Mutating a helical minibinder against a putative sulfoacetate–CoA ligase

The surface covered by the binder was made of loops, short stretches of strand and part of a helix, with hydrophobic side chains lying among charged ones. It belonged to a putative sulfoacetate–CoA ligase from Betaproteobacteria, and the sequence used may be one domain of that protein.

Target sequence: MGLTETAAPVFTNPLERSARKLGSPGRAFGNQARVIDPDSGVEQAVGVAGEIVVRGENVMAAYYKAPAESARAFTADGWLRTGDLGYRDEQGFYFITGRLKELIIKGGENIAPREIDEVLLAHPAVLEAAAFAIPDPLYGQEIAAGVVLKPGEVGEDLIAFCRHHLGRFKTPARILLLEELPKGPSGKVQRLRLPNLIAQDR

Starting binder, 75 residues: MKKMNVEEAVKKIEEAAERLKVSPRLRAAVRRTIKALREEMPDAEFEEVEVKKPKDLALFLDEIVYKYRSRRRRR

Predicted structure:
Amino acid sequence: MGLTETAAPVFTNPLERSARKLGSPGRAFGNQARVIDPDSGVEQAVGVAGEIVVRGENVMAAYYKAPAESARAFTADGWLRTGDLGYRDEQGFYFITGRLKELIIKGGENIAPREIDEVLLAHPAVLEAAAFAIPDPLYGQEIAAGVVLKPGEVGEDLIAFCRHHLGRFKTPARILLLEELPKGPSGKVQRLRLPNLIAQDR
Amino acid sequence: MKKMNVEEAVKKIEEAAERLKVSPRLRAAVRRTIKALREEMPDAEFEEVEVKKPKDLALFLDEIVYKYRSRRRRR
Repeated sequence: MGLTETAAPVFTNPLERSARKLGSPGRAFGNQARVIDPDSGVEQAVGVAGEIVVRGENVMAAYYKAPAESARAFTADGWLRTGDLGYRDEQGFYFITGRLKELIIKGGENIAPREIDEVLLAHPAVLEAAAFAIPDPLYGQEIAAGVVLKPGEVGEDLIAFCRHHLGRFKTPARILLLEELPKGPSGKVQRLRLPNLIAQDR
Repeated sequence: MKKMNVEEAVKKIEEAAERLKVSPRLRAAVRRTIKALREEMPDAEFEEVEVKKPKDLALFLDEIVYKYRSRRRRR
């Protein structure tokens, strides 16, 4: 007798532009969403980054960009893994900070590349920045960054700037000064193409 | 400030890794770092630190790796 209808989108933004938050897909209305630690599955507190997972009958309709045979199915307790990293604020807005496969894992610590990007972008000489993982024999992975400088800038203090704001552990071991960052058709930076530039740079 | 020799640091690291039930990736980093420490820096000293979370352990390992790489650069 009862059919369950779930038509609400996973995330929705307020109608007013002034109520929207930059870099957020919105709040989870009508469906459930969580931020979890991708390894342990433990739900993260407000403001703590992790993997965004979602639940609801309309979830597959809102998230159908990949082939159905994908192994990125559900958690053991039925949450669809979005493959996105992010956090939730106290008002229930979600913020995407990266992709799970773009995560930097240094010494067993999960580092969101965007945390490093945002520090680099705060530097007055920096026009664009994208952090990414490179192999490392002791840590497993180490941090690198591609940086585009504003015209006329030299970026002499980028490492020191990062060390001051992030600490040594999260400071890139290598910074590549580039004329442009690799981007997809949408104009979104494609971090996974950056390691190829280190191999070419030698 | 109190200082630890290599074996005191190793003991602290190994006990913390077990107590905190650290991830396989952090445990592997612990193993690699201890090996490098014993083989290349048997005379090193470290300031005593509290290790309450896996992140504290990762940061202490970072201190060790930093010293290791600093020595290799100087030859």

The binder faced the target with its second and third helices. In each round, a script made one mutation in the best design so far, and the variant was compared with that design. All structures and effects on binding were computed, and none was measured.

The first round tested R32F, in helix 2 of the binder, and the prediction was a large loss in affinity. R32 had lain against the target's L138 and hydrogen-bonded to the backbone of P137 and L138. Phenylalanine cannot donate such bonds, which may explain the loss, although the variant could not be placed reliably on the target. R32 was kept.

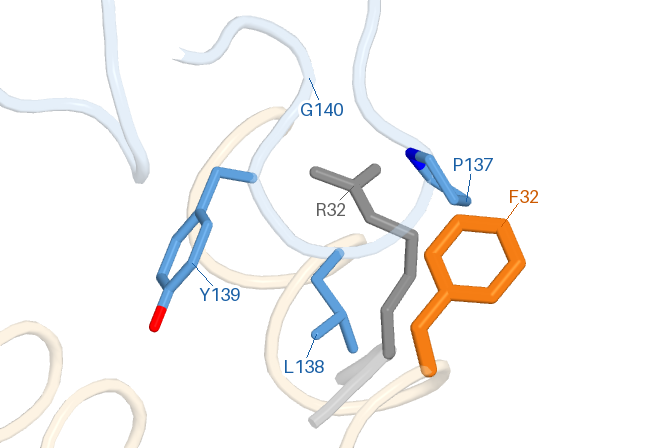
R32F beside target residues P137, L138, Y139 and G140, with the old side chain gray, the new one orange and the target's residues blue. Here and below, any dashes link polar atoms that lie close in one sampled model; a bond that most other predictions lack is treated as absent in the text.

L59E, in helix 3, was predicted to be very unfavorable for binding. The binder's leucine had rested on the target's F169, and with glutamate no dependable model of the complex emerged. A carboxylate is costly to remove from water and probably made a poor partner for the aromatic ring.

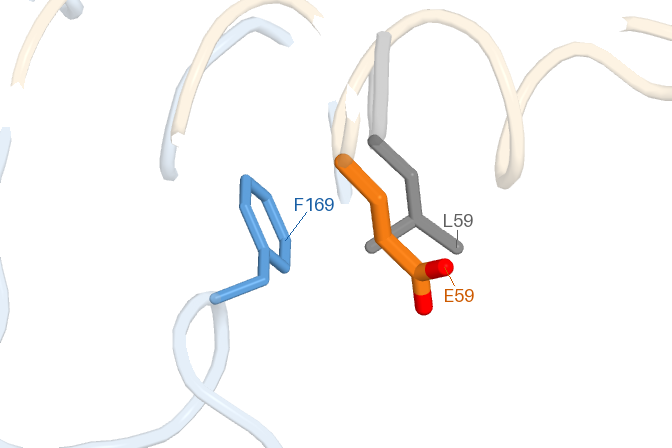
L59E and the target's F169.

The L59T variant was predicted to bind much less strongly as well, and its position on the target was again uncertain. Threonine is uncharged, so charge alone could not account for both results. Being short, polar and less suited to a helix, it presumably could not replace leucine against the target's F169. L59 stayed.

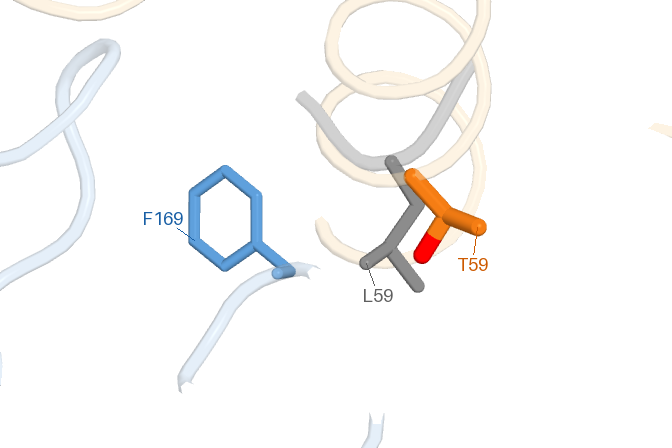
L59T next to F169 of the target.

For A58V, one residue earlier in helix 3, the predicted effect was strongly favorable. Valine touched the same target residues as alanine, E109 and F169, and its extra methyl groups probably filled the space between them better. The interface also shifted. The binder's R69 now lay against the target's E142 and near the like-charged K106, while the binder's A29 and L59 eased away from the target's G107 and F169, respectively. The variant became the best design so far.

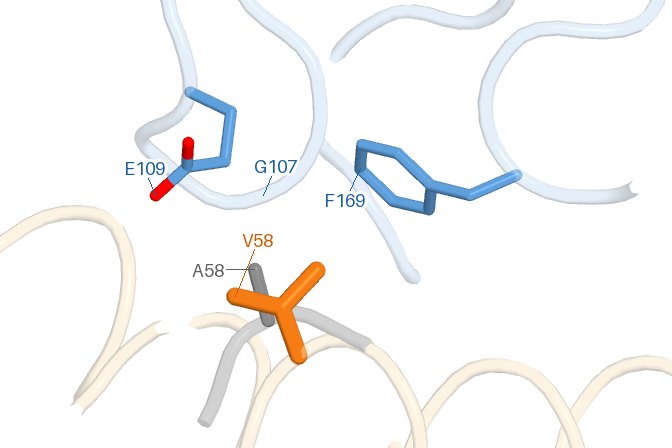
A58V among target residues G107, E109 and F169.

With D62S, binding was expected to be poorer. In helix 3 of the binder, D62 had formed a salt bridge with the target's R168 and pressed against F169. Serine only grazed these residues and the target's Y139. It lacked both the charge and, apparently, the reach of aspartate, and it was not adopted.

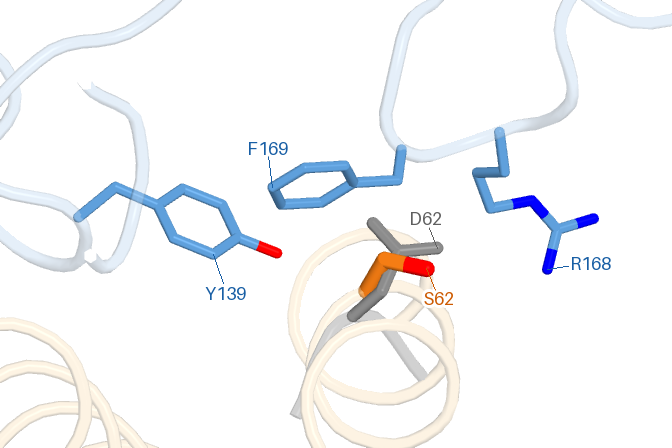
D62S with the target's Y139, R168 and F169.

The next round tried R69Q, farther along helix 3, and the computed result was a steep drop in affinity. The binder's arginine had made salt bridges with the target's D136 and E142. Glutamine can hydrogen-bond but is shorter and neutral, and it may have been unable to engage this acidic patch. No trustworthy bound structure was obtained to check that idea.

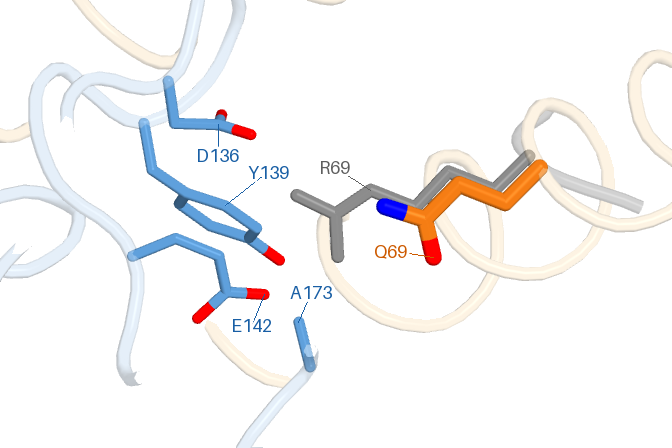
R69Q near target residues D136, Y139, E142 and A173.

R69I was likewise very unfavorable for predicted binding, and it too left the binder's placement in doubt. Isoleucine offers no polar group to the target's D136 or E142. Together, the two variants suggested that this position needed a long side chain with a hydrogen-bond donor at its tip. R69 remained.

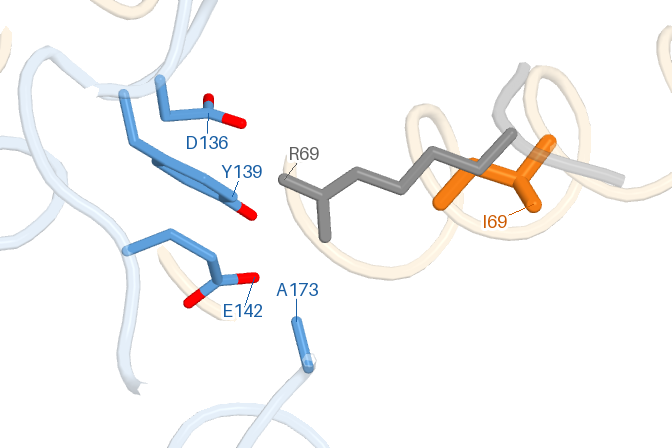
R69I, with the variant laid onto the earlier design's pose, beside the target's D136, Y139, E142 and A173.

The A29F variant, altered in helix 2, was predicted to bind more strongly. Alanine had scarcely reached the target's G107, L138 and Y139, whereas phenylalanine settled against all of them. Glycine leaves room for a large neighbor, and leucine and tyrosine offer nonpolar surface, so the ring plausibly filled a hydrophobic gap. The binder's L59 also regained the target's F169, while its R69 let go of E142. This variant, carrying V58 and F29, became the best design so far.

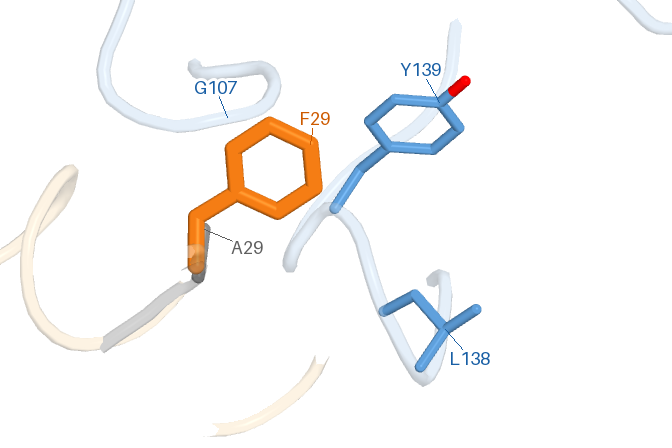
A29F against the target's G107, L138 and Y139, with the old binder laid onto the new pose.

For T33V, a turn farther along helix 2, the prediction showed essentially no effect. Neither threonine nor the similarly shaped valine made lasting contact with the target, so exchanging a hydroxyl for a methyl group had little to act on. T33 was retained.

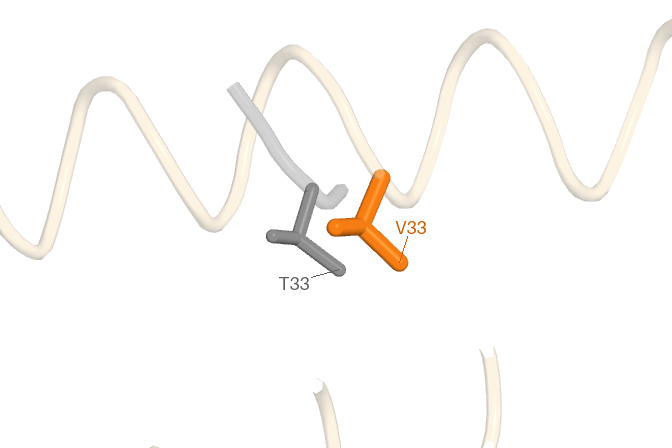
T33V, with no target residue close enough to be drawn.

With F29H, binding was expected to be poorer. Histidine still lay against the target's G107 and Y139, but it exchanged close packing on L138 for a hydrogen bond to that residue's backbone. The new bond, even with a restored salt bridge from the binder's R69 to the target's E142, did not seem to compensate for a smaller, more polar ring. F29 was kept.

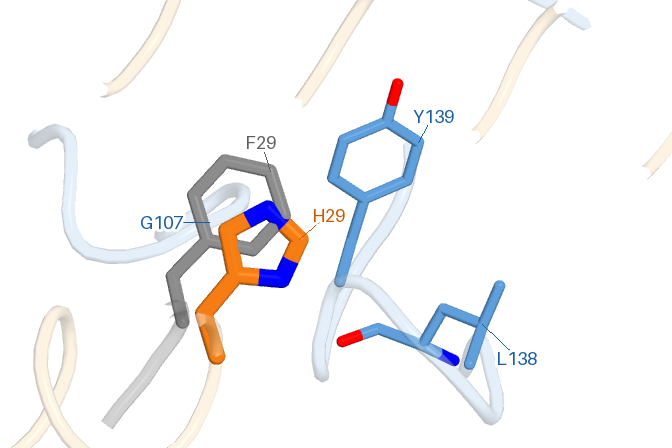
F29H with target residues G107, L138 and Y139.

The prediction for R69Y was that it probably made no real difference to affinity. The binder's tyrosine replaced the salt bridge to the target's D136 with a hydrogen bond and also leaned against that residue. Positive charge therefore seemed dispensable, provided the side chain could reach D136 and donate to it. However, glutamine and isoleucine had been tested before F29 was introduced, so the comparison was imperfect. With no clear gain, R69 stayed.

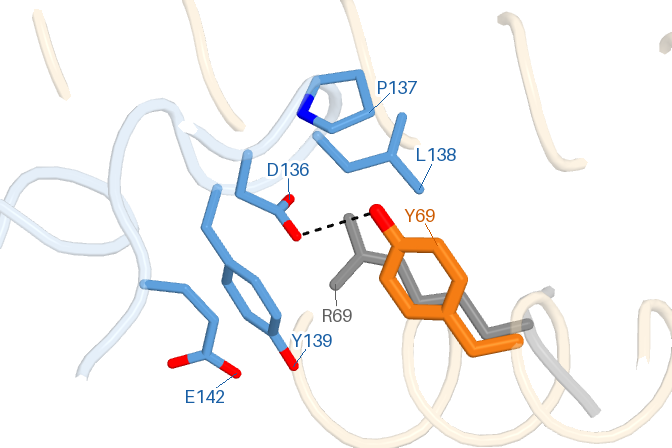
R69Y beside the target's D136, P137, L138, Y139 and E142.

R25E, in helix 2, was predicted to be neutral for binding. The binder's arginine had formed a salt bridge with the target's D39 and rested on I105, and glutamate kept only the I105 contact. Since even reversing the charge was tolerated, the salt bridge probably contributed little. The best design so far was unchanged.

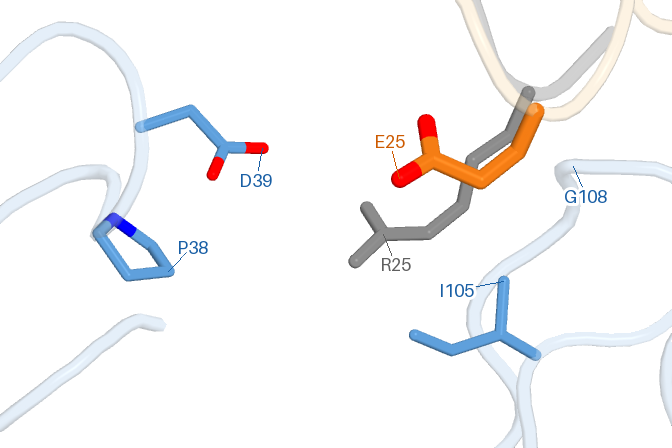
R25E near target residues P38, D39, I105 and G108.

The F29Y variant was predicted to bind less strongly and was set aside. Tyrosine touched the target's G107, L138 and Y139 just as phenylalanine had, so the contacts did not explain the loss. One inference, consistent with the histidine result, was that this site disfavored a polar group on the ring.

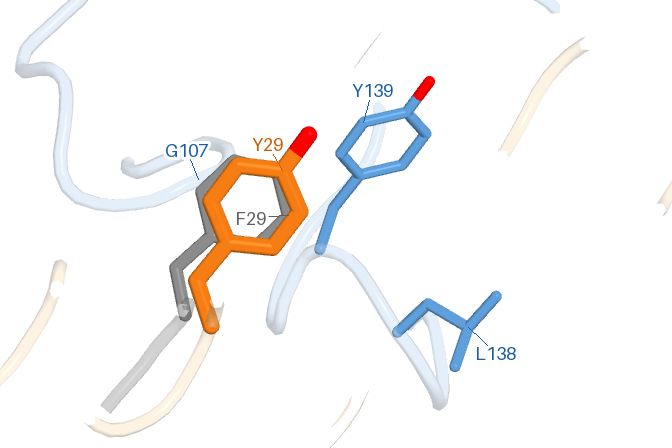
F29Y facing the target's G107, L138 and Y139.

For V65K, in helix 3, the computed effect was strongly unfavorable. Lysine lay against the target's L138 and Y139, as valine had, but the binder's Y68 lost its contact with L138. Placing a charged, flexible side chain on this nonpolar patch probably carried a desolvation cost and disturbed the neighboring packing. V65 remained.

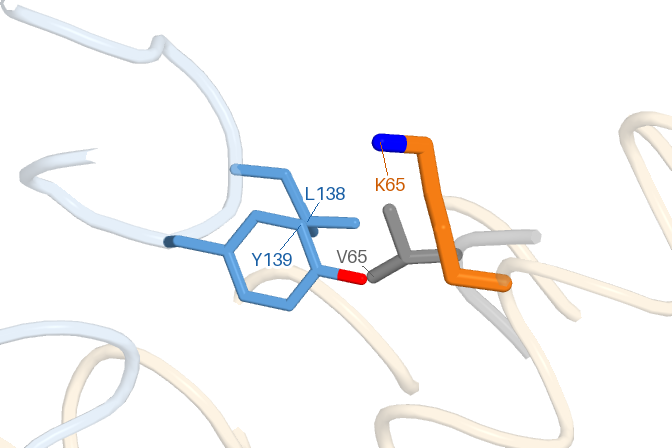
V65K against L138 and Y139 of the target.

With R25S, binding was expected to be comparable. Serine gave up the salt bridge and the contact with the target's I105, but hydrogen-bonded to the target's D39 through both its side chain and its backbone. The binder's S23 also bonded to D39. Position 25 thus appeared to accept quite different polar residues, and R25 was left in place.

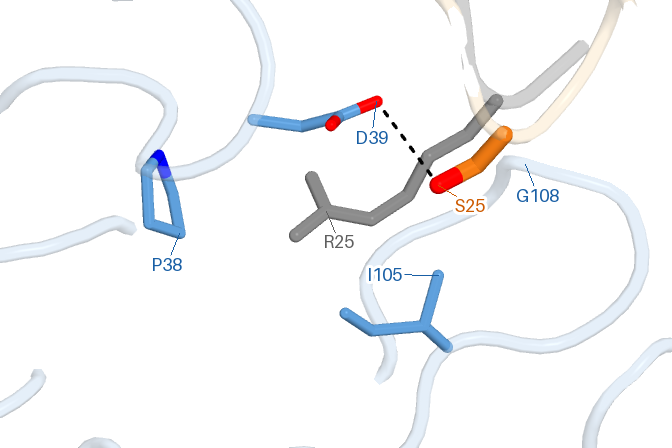
R25S with the target's P38, D39, I105 and G108.

A further round tested D62Q, and the prediction was a loss in affinity. By this stage, the binder's D62 hydrogen-bonded to the target's Y139 as well as pairing with R168. Glutamine touched Y139 and F169 but made neither polar interaction, and the binder's V58 and L59 came away from F169. As with serine, removing the carboxylate seemed to be the problem, and D62 was kept.

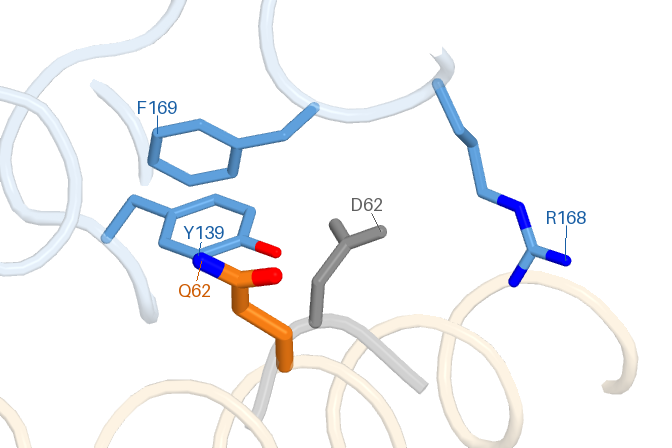
D62Q among target residues Y139, R168 and F169.

D62R was also predicted to be unfavorable for binding. The binder's arginine found a new salt bridge with the target's E109, but the bonds to R168 and Y139 were gone, and the binder's V58 and L59 again lost F169. A salt bridge in another direction apparently could not replace the original one, so aspartate stayed.

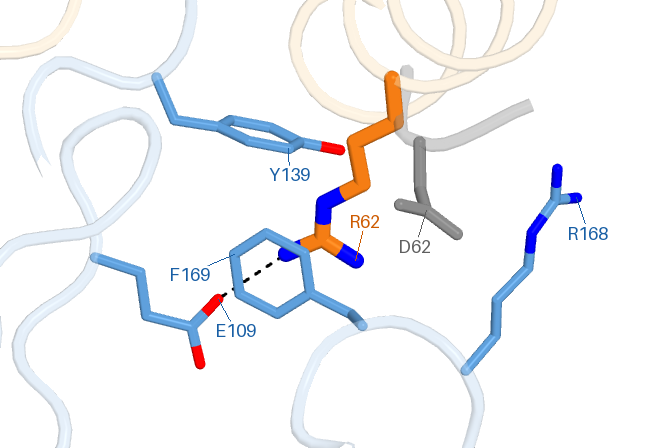
D62R beside the target's E109, Y139, R168 and F169.

The L59M variant was expected to bind about as strongly as the best design so far. Methionine rested on the target's F169 as leucine had. Set beside the earlier glutamate and threonine results, this suggested a need for a sizable nonpolar side chain, with some freedom in its shape. L59 was retained.

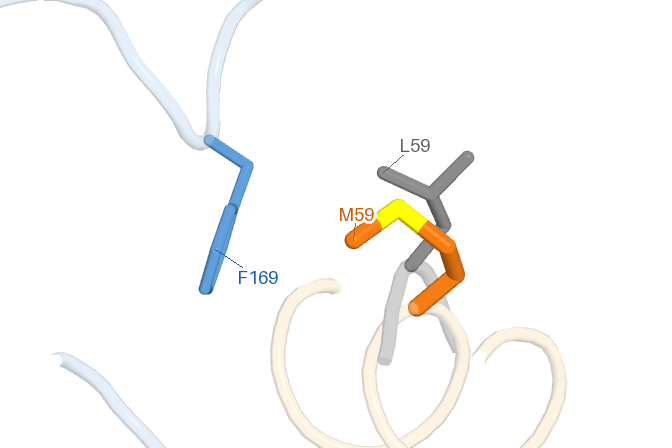
L59M alongside the target's F169.

The best design overall carried A58V and A29F. It was predicted to bind far better than the starting design, and its interface was modelled with confidence.

Final binder: MKKMNVEEAVKKIEEAAERLKVSPRLRAFVRRTIKALREEMPDAEFEEVEVKKPKDLVLFLDEIVYKYRSRRRRR

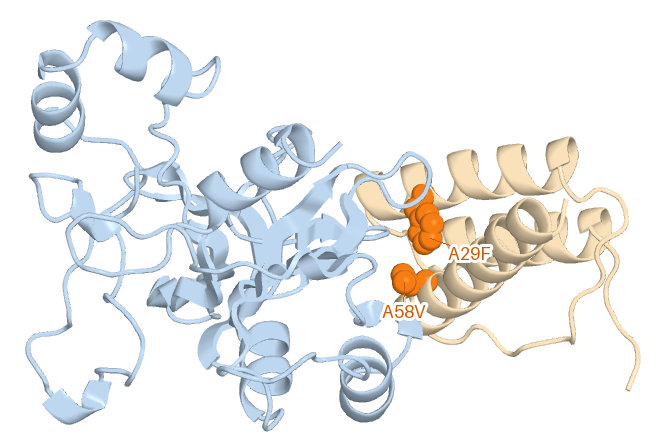
The whole final complex, with the target pale blue, the binder pale orange and the side chains that differ from the start shown as orange spheres.

Taken together, the predictions favored nonpolar packing on two parts of the target. At G107, L138 and Y139, they favored phenylalanine at binder position 29 over alanine or a more polar ring, with valine rather than lysine at position 65. Around the target's F169, they favored valine over alanine at binder position 58 and leucine or methionine at 59, where glutamate and threonine were to be avoided.

Among the binder's polar positions, the predictions favored aspartate at 62, facing the target's R168 and Y139, over serine, glutamine or arginine. Position 69 did best with a long hydrogen-bond donor, arginine or tyrosine, directed at the target's D136, and poorly with glutamine or isoleucine. Arginine was preferred to phenylalanine at binder position 32, beside the target's L138, while positions 25 and 33 tolerated the substitutions tried. The favored binder filled the hydrophobic gaps and kept these polar partners, and a new hydrogen bond or salt bridge was not in itself enough to improve predicted binding.